# Side-chain changes in a minibinder against a DUF4296 protein

The target is a DUF4296 domain-containing protein from Bacteroidota, and the binder is a 72-residue minibinder.

Target sequence: MVRICFLCLFLLSIYSCKQKTQIPSNLLDEDKMVEIITQLEITQAYFKIKSVSPDSISSTNHYQKQQFDSIFKQHNISYEAFNNSLMYYASEPNKIMEIYSQVVVSLSEQQASFH

Starting binder: DEEAEIDDQNSSSSRRFRRRMMRLMQEMLEKLVKILAKYLGESPEDVREVLKDEVYQKVEFLEMLRKALSEA

Structure prediction before any mutation:
Amino acid sequence: MVRICFLCLFLLSIYSCKQKTQIPSNLLDEDKMVEIITQLEITQAYFKIKSVSPDSISSTNHYQKQQFDSIFKQHNISYEAFNNSLMYYASEPNKIMEIYSQVVVSLSEQQASFH
Amino acid sequence: DEEAEIDDQNSSSSRRFRRRMMRLMQEMLEKLVKILAKYLGESPEDVREVLKDEVYQKVEFLEMLRKALSEA
């Protein structure tokens, strides 16, 4: 049995904050969001597949968090900056749709370069 | 007449958002399946089965986030 901790953890982060529709001072631009989300989605999917094995579930969650932290450090951003930016773009249906459309394009480009 | 159209359009807009987001997440799923099945040497069908629930949860999360933030 695999719990969906990633979405729950993200919701808990929102839960503790006053929700404002203000533009964050550290807003990441849409192109940066596409880069980060592409890497996060690949990483999340990889560890979801690895967590199917019962003997590796708890260590898989630990390594997934380490890889998320590494992605944010590589891009020189914090979880807070990413979460605030995601909340802002998600409040704008056309913007969040555009971001995820570009994520699909980014994944297609990675699939092609994989060969 | 216009009030009825506005209410129907608001409900239709929410259904349109969910439908479009579901389509995008399904496309993203298929790209992830191809990448990871090849990288891991797994059957694409097995990978898809593991990942398919993430699509619905991600759409639900984004729809919930949009609704909560638009109320504020």

The site is mostly helical. One nonpolar patch on the target includes I42, A45, Y46 and I49, bordered by polar E41, Q44 and K48. Another runs from P93 through M97, Y100 and V104 to L107. The binder lays two helices across this surface.

All structures and binding effects here are computed predictions, not experimental findings. Each variant is compared with the baseline, meaning the best design so far, which is initially the starting binder. Changes always refer to binder residues.

## L36M/V50Q/L51V

Next to the baseline, the L36M/V50Q/L51V variant is predicted to bind the target worse. M36 keeps leucine's contacts with target A45, Y46 and I49. On helix 2, however, Q50 loses target K48 and the shorter V51 loses target A45. Thinner coverage of this patch may be the cause, and the changes are dropped.

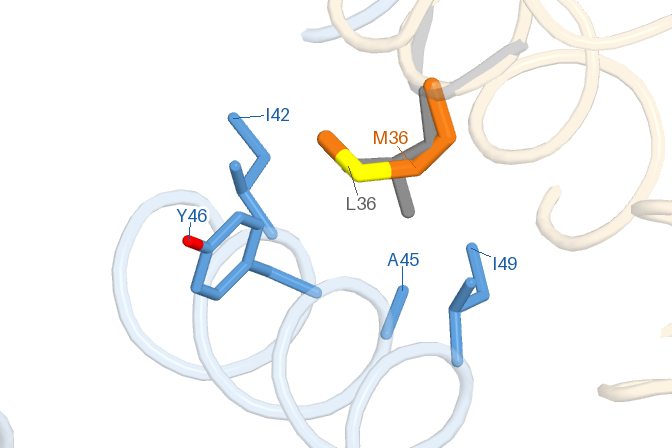
L36M, with the old side chain in gray, the new one in orange, and target I42, A45, Y46 and I49 in blue. Each close-up shows one of several predicted models, with close polar atoms joined by dashes; the text counts only contacts that most of the models share.

## L36K/L40N/L65A

The L36K/L40N/L65A changes are expected to leave the binder less able to bind the target. K36 hydrogen-bonds to the target backbone, but binder positions 36, 40, 47 and 51 all lose target I49. Further along helix 2, A65 loses target A90. The new hydrogen bonds probably cannot repay the lost nonpolar packing. The baseline stays.

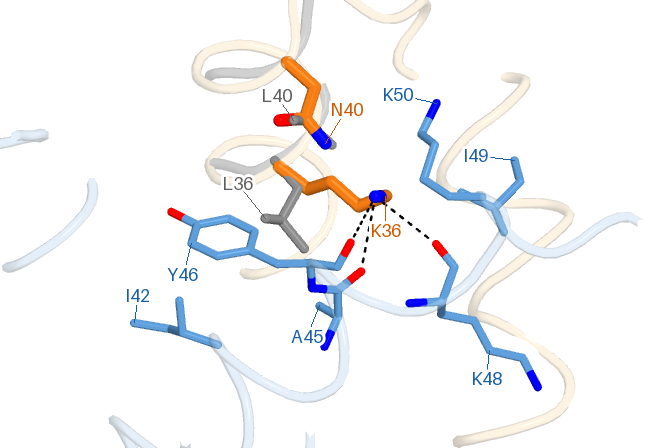
L36K and L40N near target A45, Y46, K48 and I49.

## L24I/K31V/L69V

With L24I/K31V/L69V, the complex is predicted to form more readily. On helix 1, I24 keeps target M97 and trades S101 for Y100. V31 retains target L107 but gives up V104 and a hydrogen bond to S108. Near the end of helix 2, V69 meets target T21 and S91 instead of Q19, M87 and S91.

Binder M21 also gains target Y100, so better packing around that ring may contribute, though no single change can take the credit. All three carry forward into the new baseline.

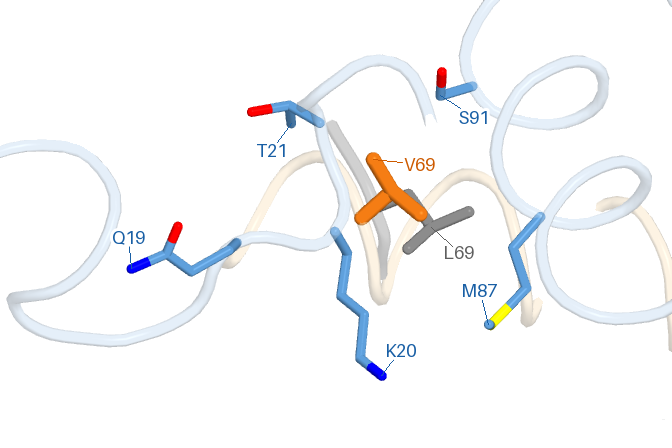
L69V among target Q19, T21, M87 and S91.

## R20L/I24S/K58N

Compared with the new baseline, R20L/I24S/K58N has weaker predicted binding. L20 still touches target M97, but the small, polar S24 gives up packing against M97 and Y100. On helix 2, N58 lacks lysine's reach and charge, losing the salt bridge to target E41 and the hydrogen bond to Q44. Either position could account for the decline, and nothing is kept.

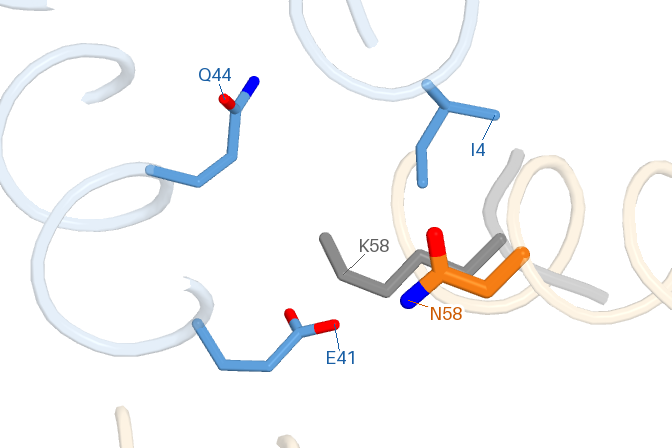
K58N beside target E41 and Q44.

## L40I/L51R/R66M

L40I/L51R/R66M is expected to leave the binder far less able to bind. I40 loses target Y46, while M66 adds target A90 to its contact with P93. R51 keeps only target A45, losing K48 and I49. A positive charge in a nonpolar patch beside target K48 is a plausible culprit, although it is not tested alone. The baseline holds.

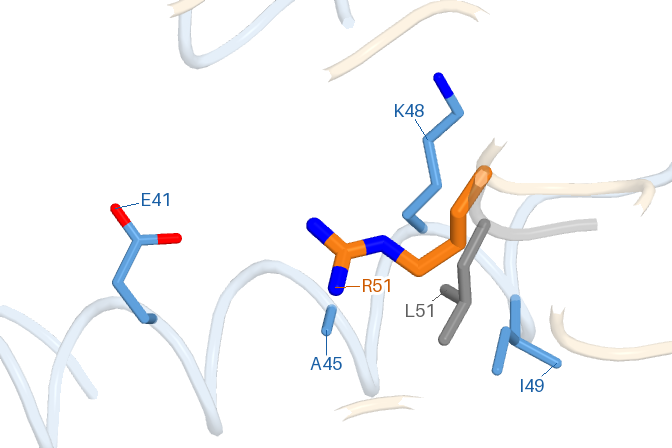
L51R with target E41, A45, K48 and I49.

## E27D/L40I/E54Y

After E27D/L40I/E54Y, the modelled complex forms about as readily as before. D27 still meets target V104, and I40 here keeps both target Y46 and I49. Y54 exchanges the salt bridge with target K48 for hydrogen bonds to E41 and Q44, suggesting that the bridge is replaceable. With no gain, the changes are set aside.

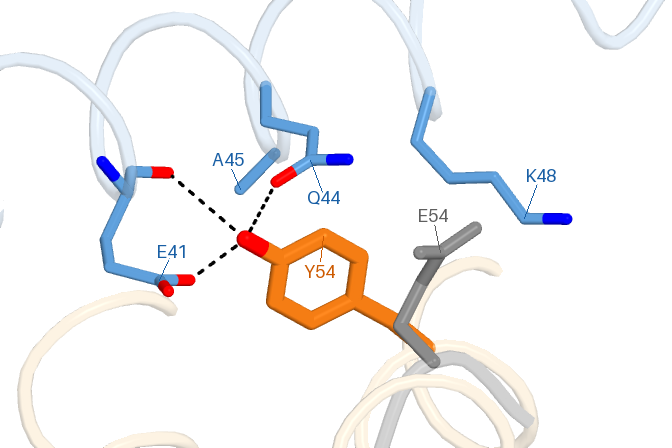
E54Y near target E41, Q44 and K48.

## E27D/L36H/L65N

Next to the baseline, the E27D/L36H/L65N variant is predicted to bind about equally well. H36 loses target A45 but lies against I42, Y46 and I49 and hydrogen-bonds to the I42 backbone. D27 keeps target V104, while N65 keeps target A90 and loses L86. Histidine may be tolerated because its ring packs while a polar atom finds a partner. The baseline is unchanged.

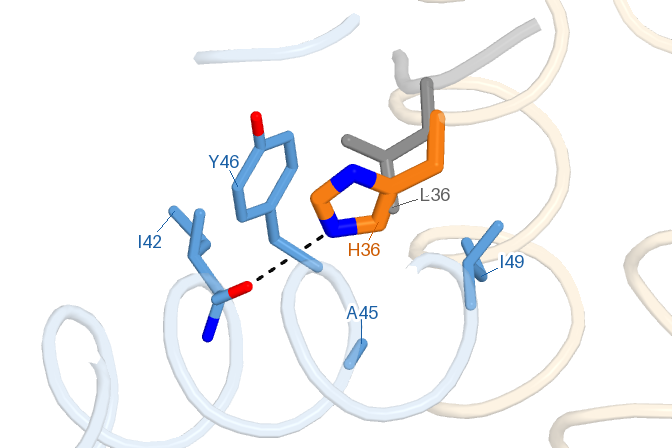
L36H among target I42, A45, Y46 and I49.

## L36Y/L51M/A72F

L36Y/L51M/A72F is expected to reduce the binder's ability to bind. Y36 keeps leucine's partners and hydrogen-bonds to the backbone of target I42. However, M51 loses target K48, and the terminal F72 finds no lasting contact. Binder I35 and L40 also lose target L107 and Y46, respectively, perhaps because the large ring displaces its neighbors. The variant is dropped.

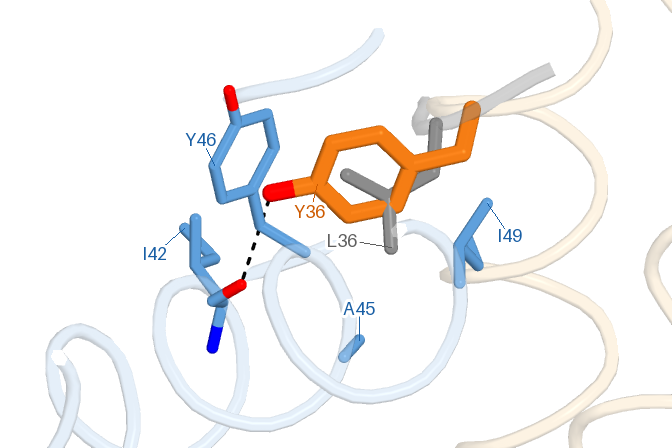
L36Y beside target I42, A45, Y46 and I49.

## P44E/E54G/R66A

With P44E/E54G/R66A, the complex is predicted to form about as readily. Position 44 has no lasting target contact before or after. G54 gives up the salt bridge to target K48, and A66 no longer reaches target P93. Both contacts therefore seem dispensable, a reminder that even a salt bridge may contribute little. The baseline stays.

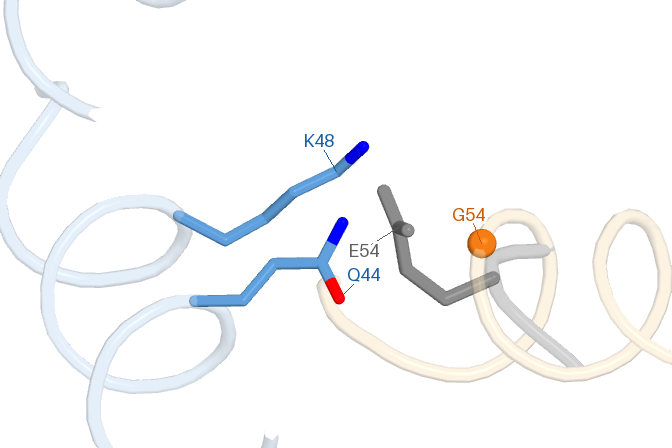
E54G near target Q44 and K48.

## E5L/M25L/A72Q

Against the baseline, the E5L/M25L/A72Q variant shows better predicted binding. Position 5 stays off the interface, L25 rests against target Y100 as methionine does, and Q72, like alanine, only grazes target K18 and K20. Elsewhere, binder K58 gains target Y100 and binder L62 loses target I96. These contacts do not clearly explain the gain. All three changes join the baseline.

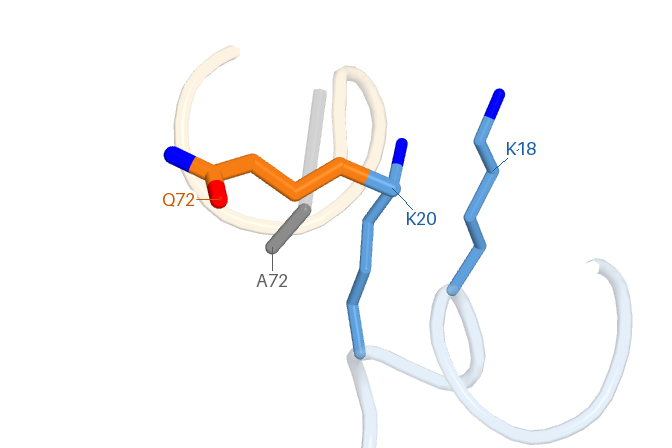
A72Q beside target K18 and K20.

## L25N/E27I/K58H

L25N/E27I/K58H is expected to leave the binder much less able to bind. N25 and I27 only brush target Y100 and V104, respectively, and binder M28 loses Y100. H58 hydrogen-bonds to target E41 and Y100 but lacks lysine's salt bridge and its bond to Q44. Losing nonpolar cover on the tyrosine together with the charge pair probably explains the drop. None of this is kept.

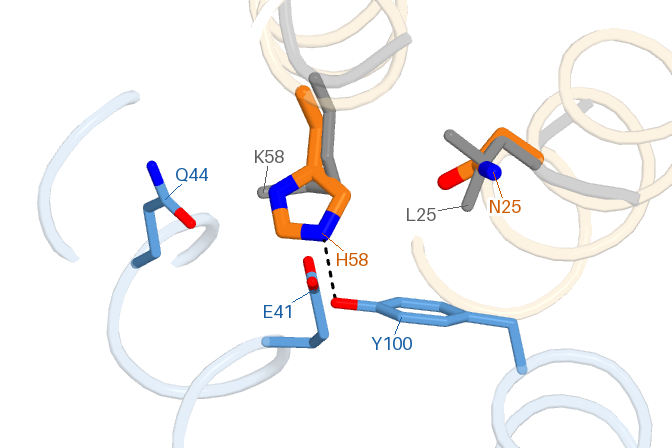
K58H and L25N with target E41, Q44 and Y100.

## L32Y/E54D/L62M

After L32Y/E54D/L62M, the modelled complex forms less readily. On helix 1, Y32 keeps target I42 and L107, adds A45 and hydrogen-bonds to E41. D54 retains the salt bridge to target K48 without the packing, and M62 stays on target Y100. The contacts offer no clear cause, though tyrosine may be too bulky here. The baseline holds.

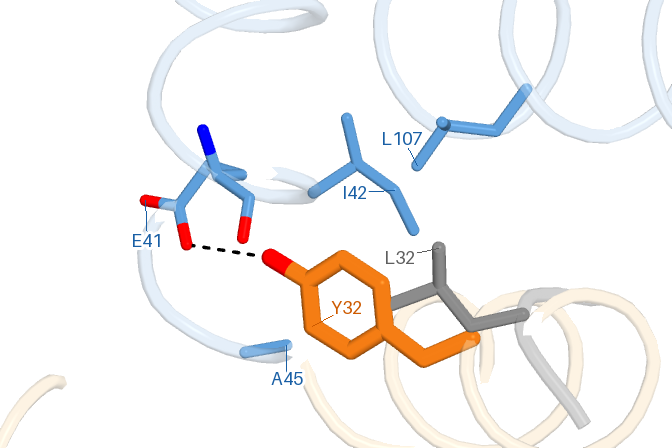
L32Y among target E41, I42, A45 and L107.

## L25I/F61W/L62R

Next to the baseline, the L25I/F61W/L62R variant is predicted to bind far worse. I25 and R62 both still touch target Y100, with arginine adding a hydrogen bond, while W61 largely loses target L86. Binder M28, L51 and K58 lose packing against target V104, I49 and E41, respectively. Such scattered losses suggest that the added bulk or charge disturbs how the helices sit. The variant is discarded.

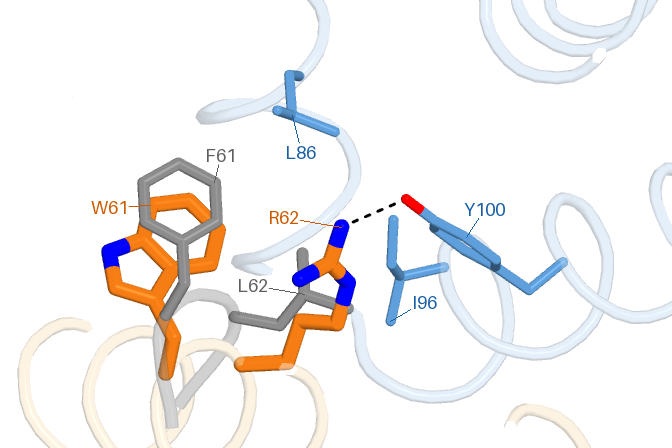
L62R and F61W near target L86, I96 and Y100.

## M28D/K34Q/Q72E

M28D/K34Q/Q72E is expected to make the binder less able to bind. In the baseline, M28 on helix 1 spans target E41, Y100, V104 and L107. D28 gives up that packing and puts a negative charge near E41, which probably repels it. Binder K58 also loses its hydrogen bond to target Q44, Q34 slips from target Q111, and E72 has no stable partner. The baseline stays.

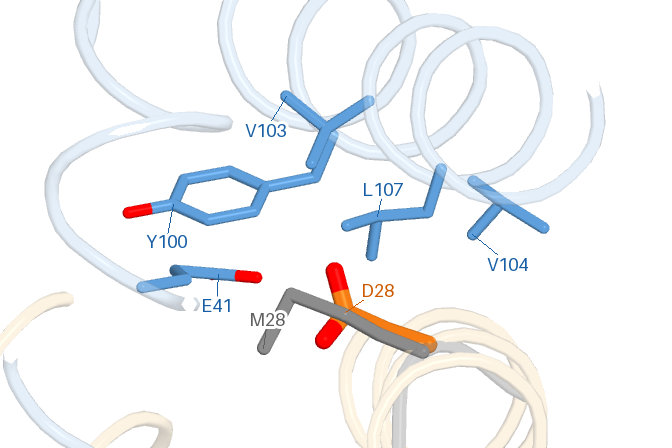
M28D with target E41, Y100, V104 and L107.

## F17E/L25E/K58N

With F17E/L25E/K58N, the complex is predicted to form far less readily. On helix 1, E17 keeps target M97 but loses P93 and I96, and E25 leaves target Y100. N58 loses target E41, Q44 and Y100, touching I4 instead as the binder shifts position. Charging nonpolar positions while removing the salt bridge likely leaves too little to hold the original arrangement. The changes are dropped.

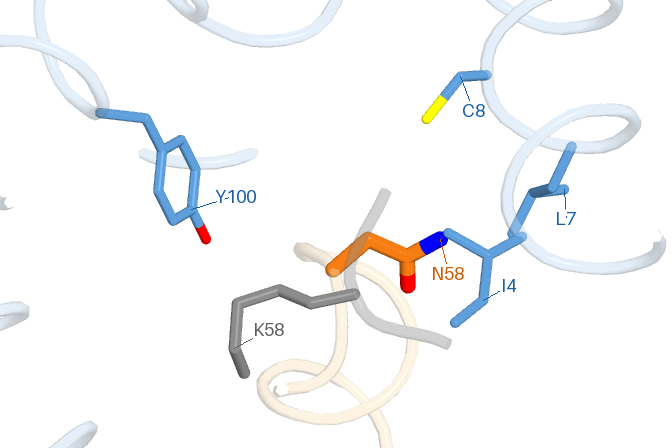
K58N near target I4, L7, C8 and Y100, with the old binder overlaid on the new pose.

## M28Y/L36F/K58H

Compared with the baseline, M28Y/L36F/K58H has much weaker predicted binding. Y28 hydrogen-bonds to target E41 but loses Y100 and V104, and H58 again lacks the salt bridge. F36 adds target I42, yet binder L32 loses that same residue and binder I35 loses target L107. The rigid rings may pry neighboring side chains off the surface. The baseline is retained.

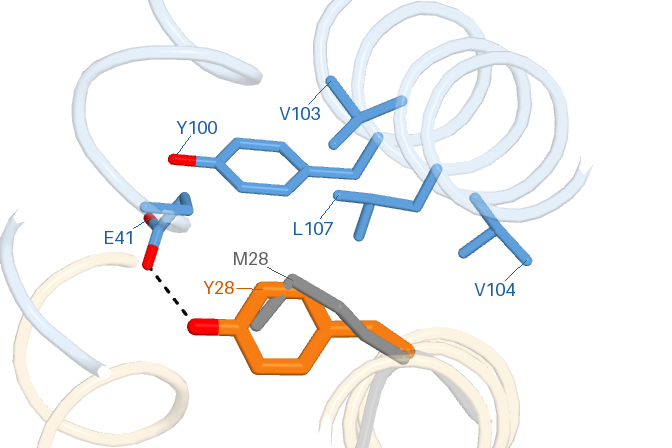
M28Y among target E41, Y100, V104 and L107.

## M21Q/K38S/E71I

M21Q/K38S/E71I is expected to leave the binder about as able to bind. On helix 1, Q21 keeps target M97 but loses Y100, and S38 loses target F114. Position 71 stays off the interface. The lost contacts may be minor, or offset as binder I24 gains target S101 and binder L25 gains target M97. The changes are not adopted.

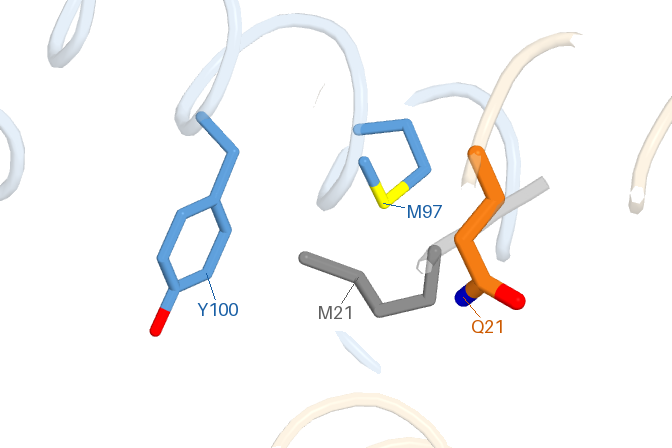
M21Q beside target M97 and Y100.

## L36A/V50P/L51M

After L36A/V50P/L51M, the modelled complex forms less readily. A36 loses target A45 and I49, P50 loses target K48 and I49, and M51 also loses K48. This probably leaves the patch underfilled, and proline may distort helix 2 as well. The baseline stands.

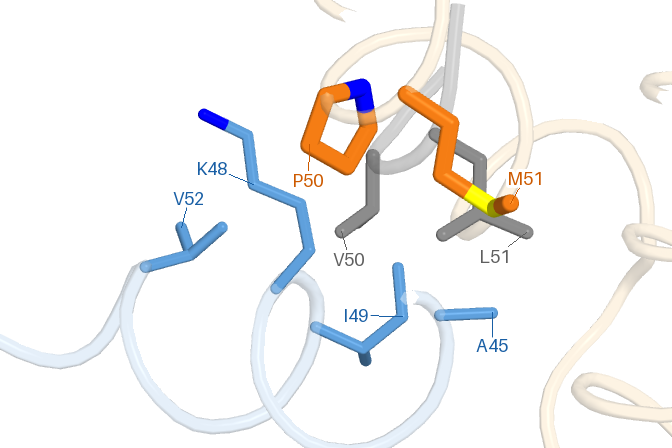
L51M and V50P with target A45, K48, I49 and V52.

## The final design

The best design combines L24I/K31V/L69V with E5L/M25L/A72Q. It is predicted to bind better than the starting binder, and its interface is modelled with confidence.

Final binder: DEEALIDDQNSSSSRRFRRRMMRILQEMLEVLVKILAKYLGESPEDVREVLKDEVYQKVEFLEMLRKAVSEQ

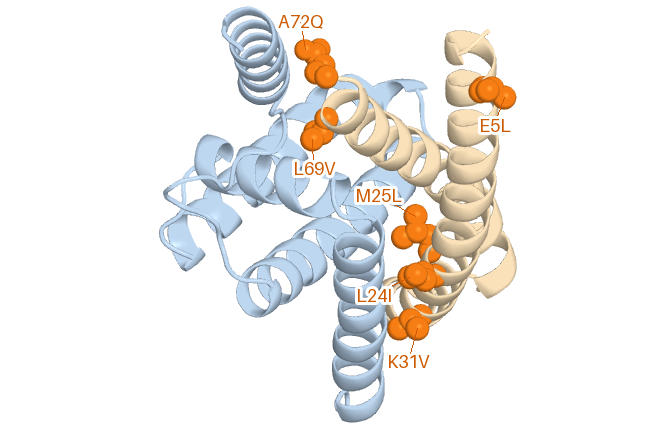
The final complex, with the target in pale blue, the binder in pale orange, and side chains that differ from the start as orange spheres.

## What this target wants from a binder

Every variant carries several changes, so preferences at single positions are inferences. Along target M97, Y100, V104 and L107, the predictions favor a continuous nonpolar surface built from binder I24, L25, M28, V31, L32 and L62. Binder F17 extends it toward target P93, and F61 toward target L86. Flexible methionine seems well suited to position 28, where it reaches both target E41 and Y100.

Around target A45, Y46 and I49, they favor aliphatic side chains at binder positions 36, 40, 47, 50 and 51. Every variant replacing L51 fares worse, whereas I40 and H36 can be tolerated. Among polar contacts, they favor binder K58, with the length and charge to pair with target E41 while reaching Q44. Binder positions 21, 38, 54, 65 and 66 appear more forgiving.

The predictions disfavor small polar residues at binder positions 24 and 25, charges at packed positions such as 25, 28, 51 and 62, large aromatic rings at 28, 32 and 36, and proline at 50. Overall, they favor preserving close nonpolar packing and the K58 salt bridge over adding hydrogen bonds at their expense.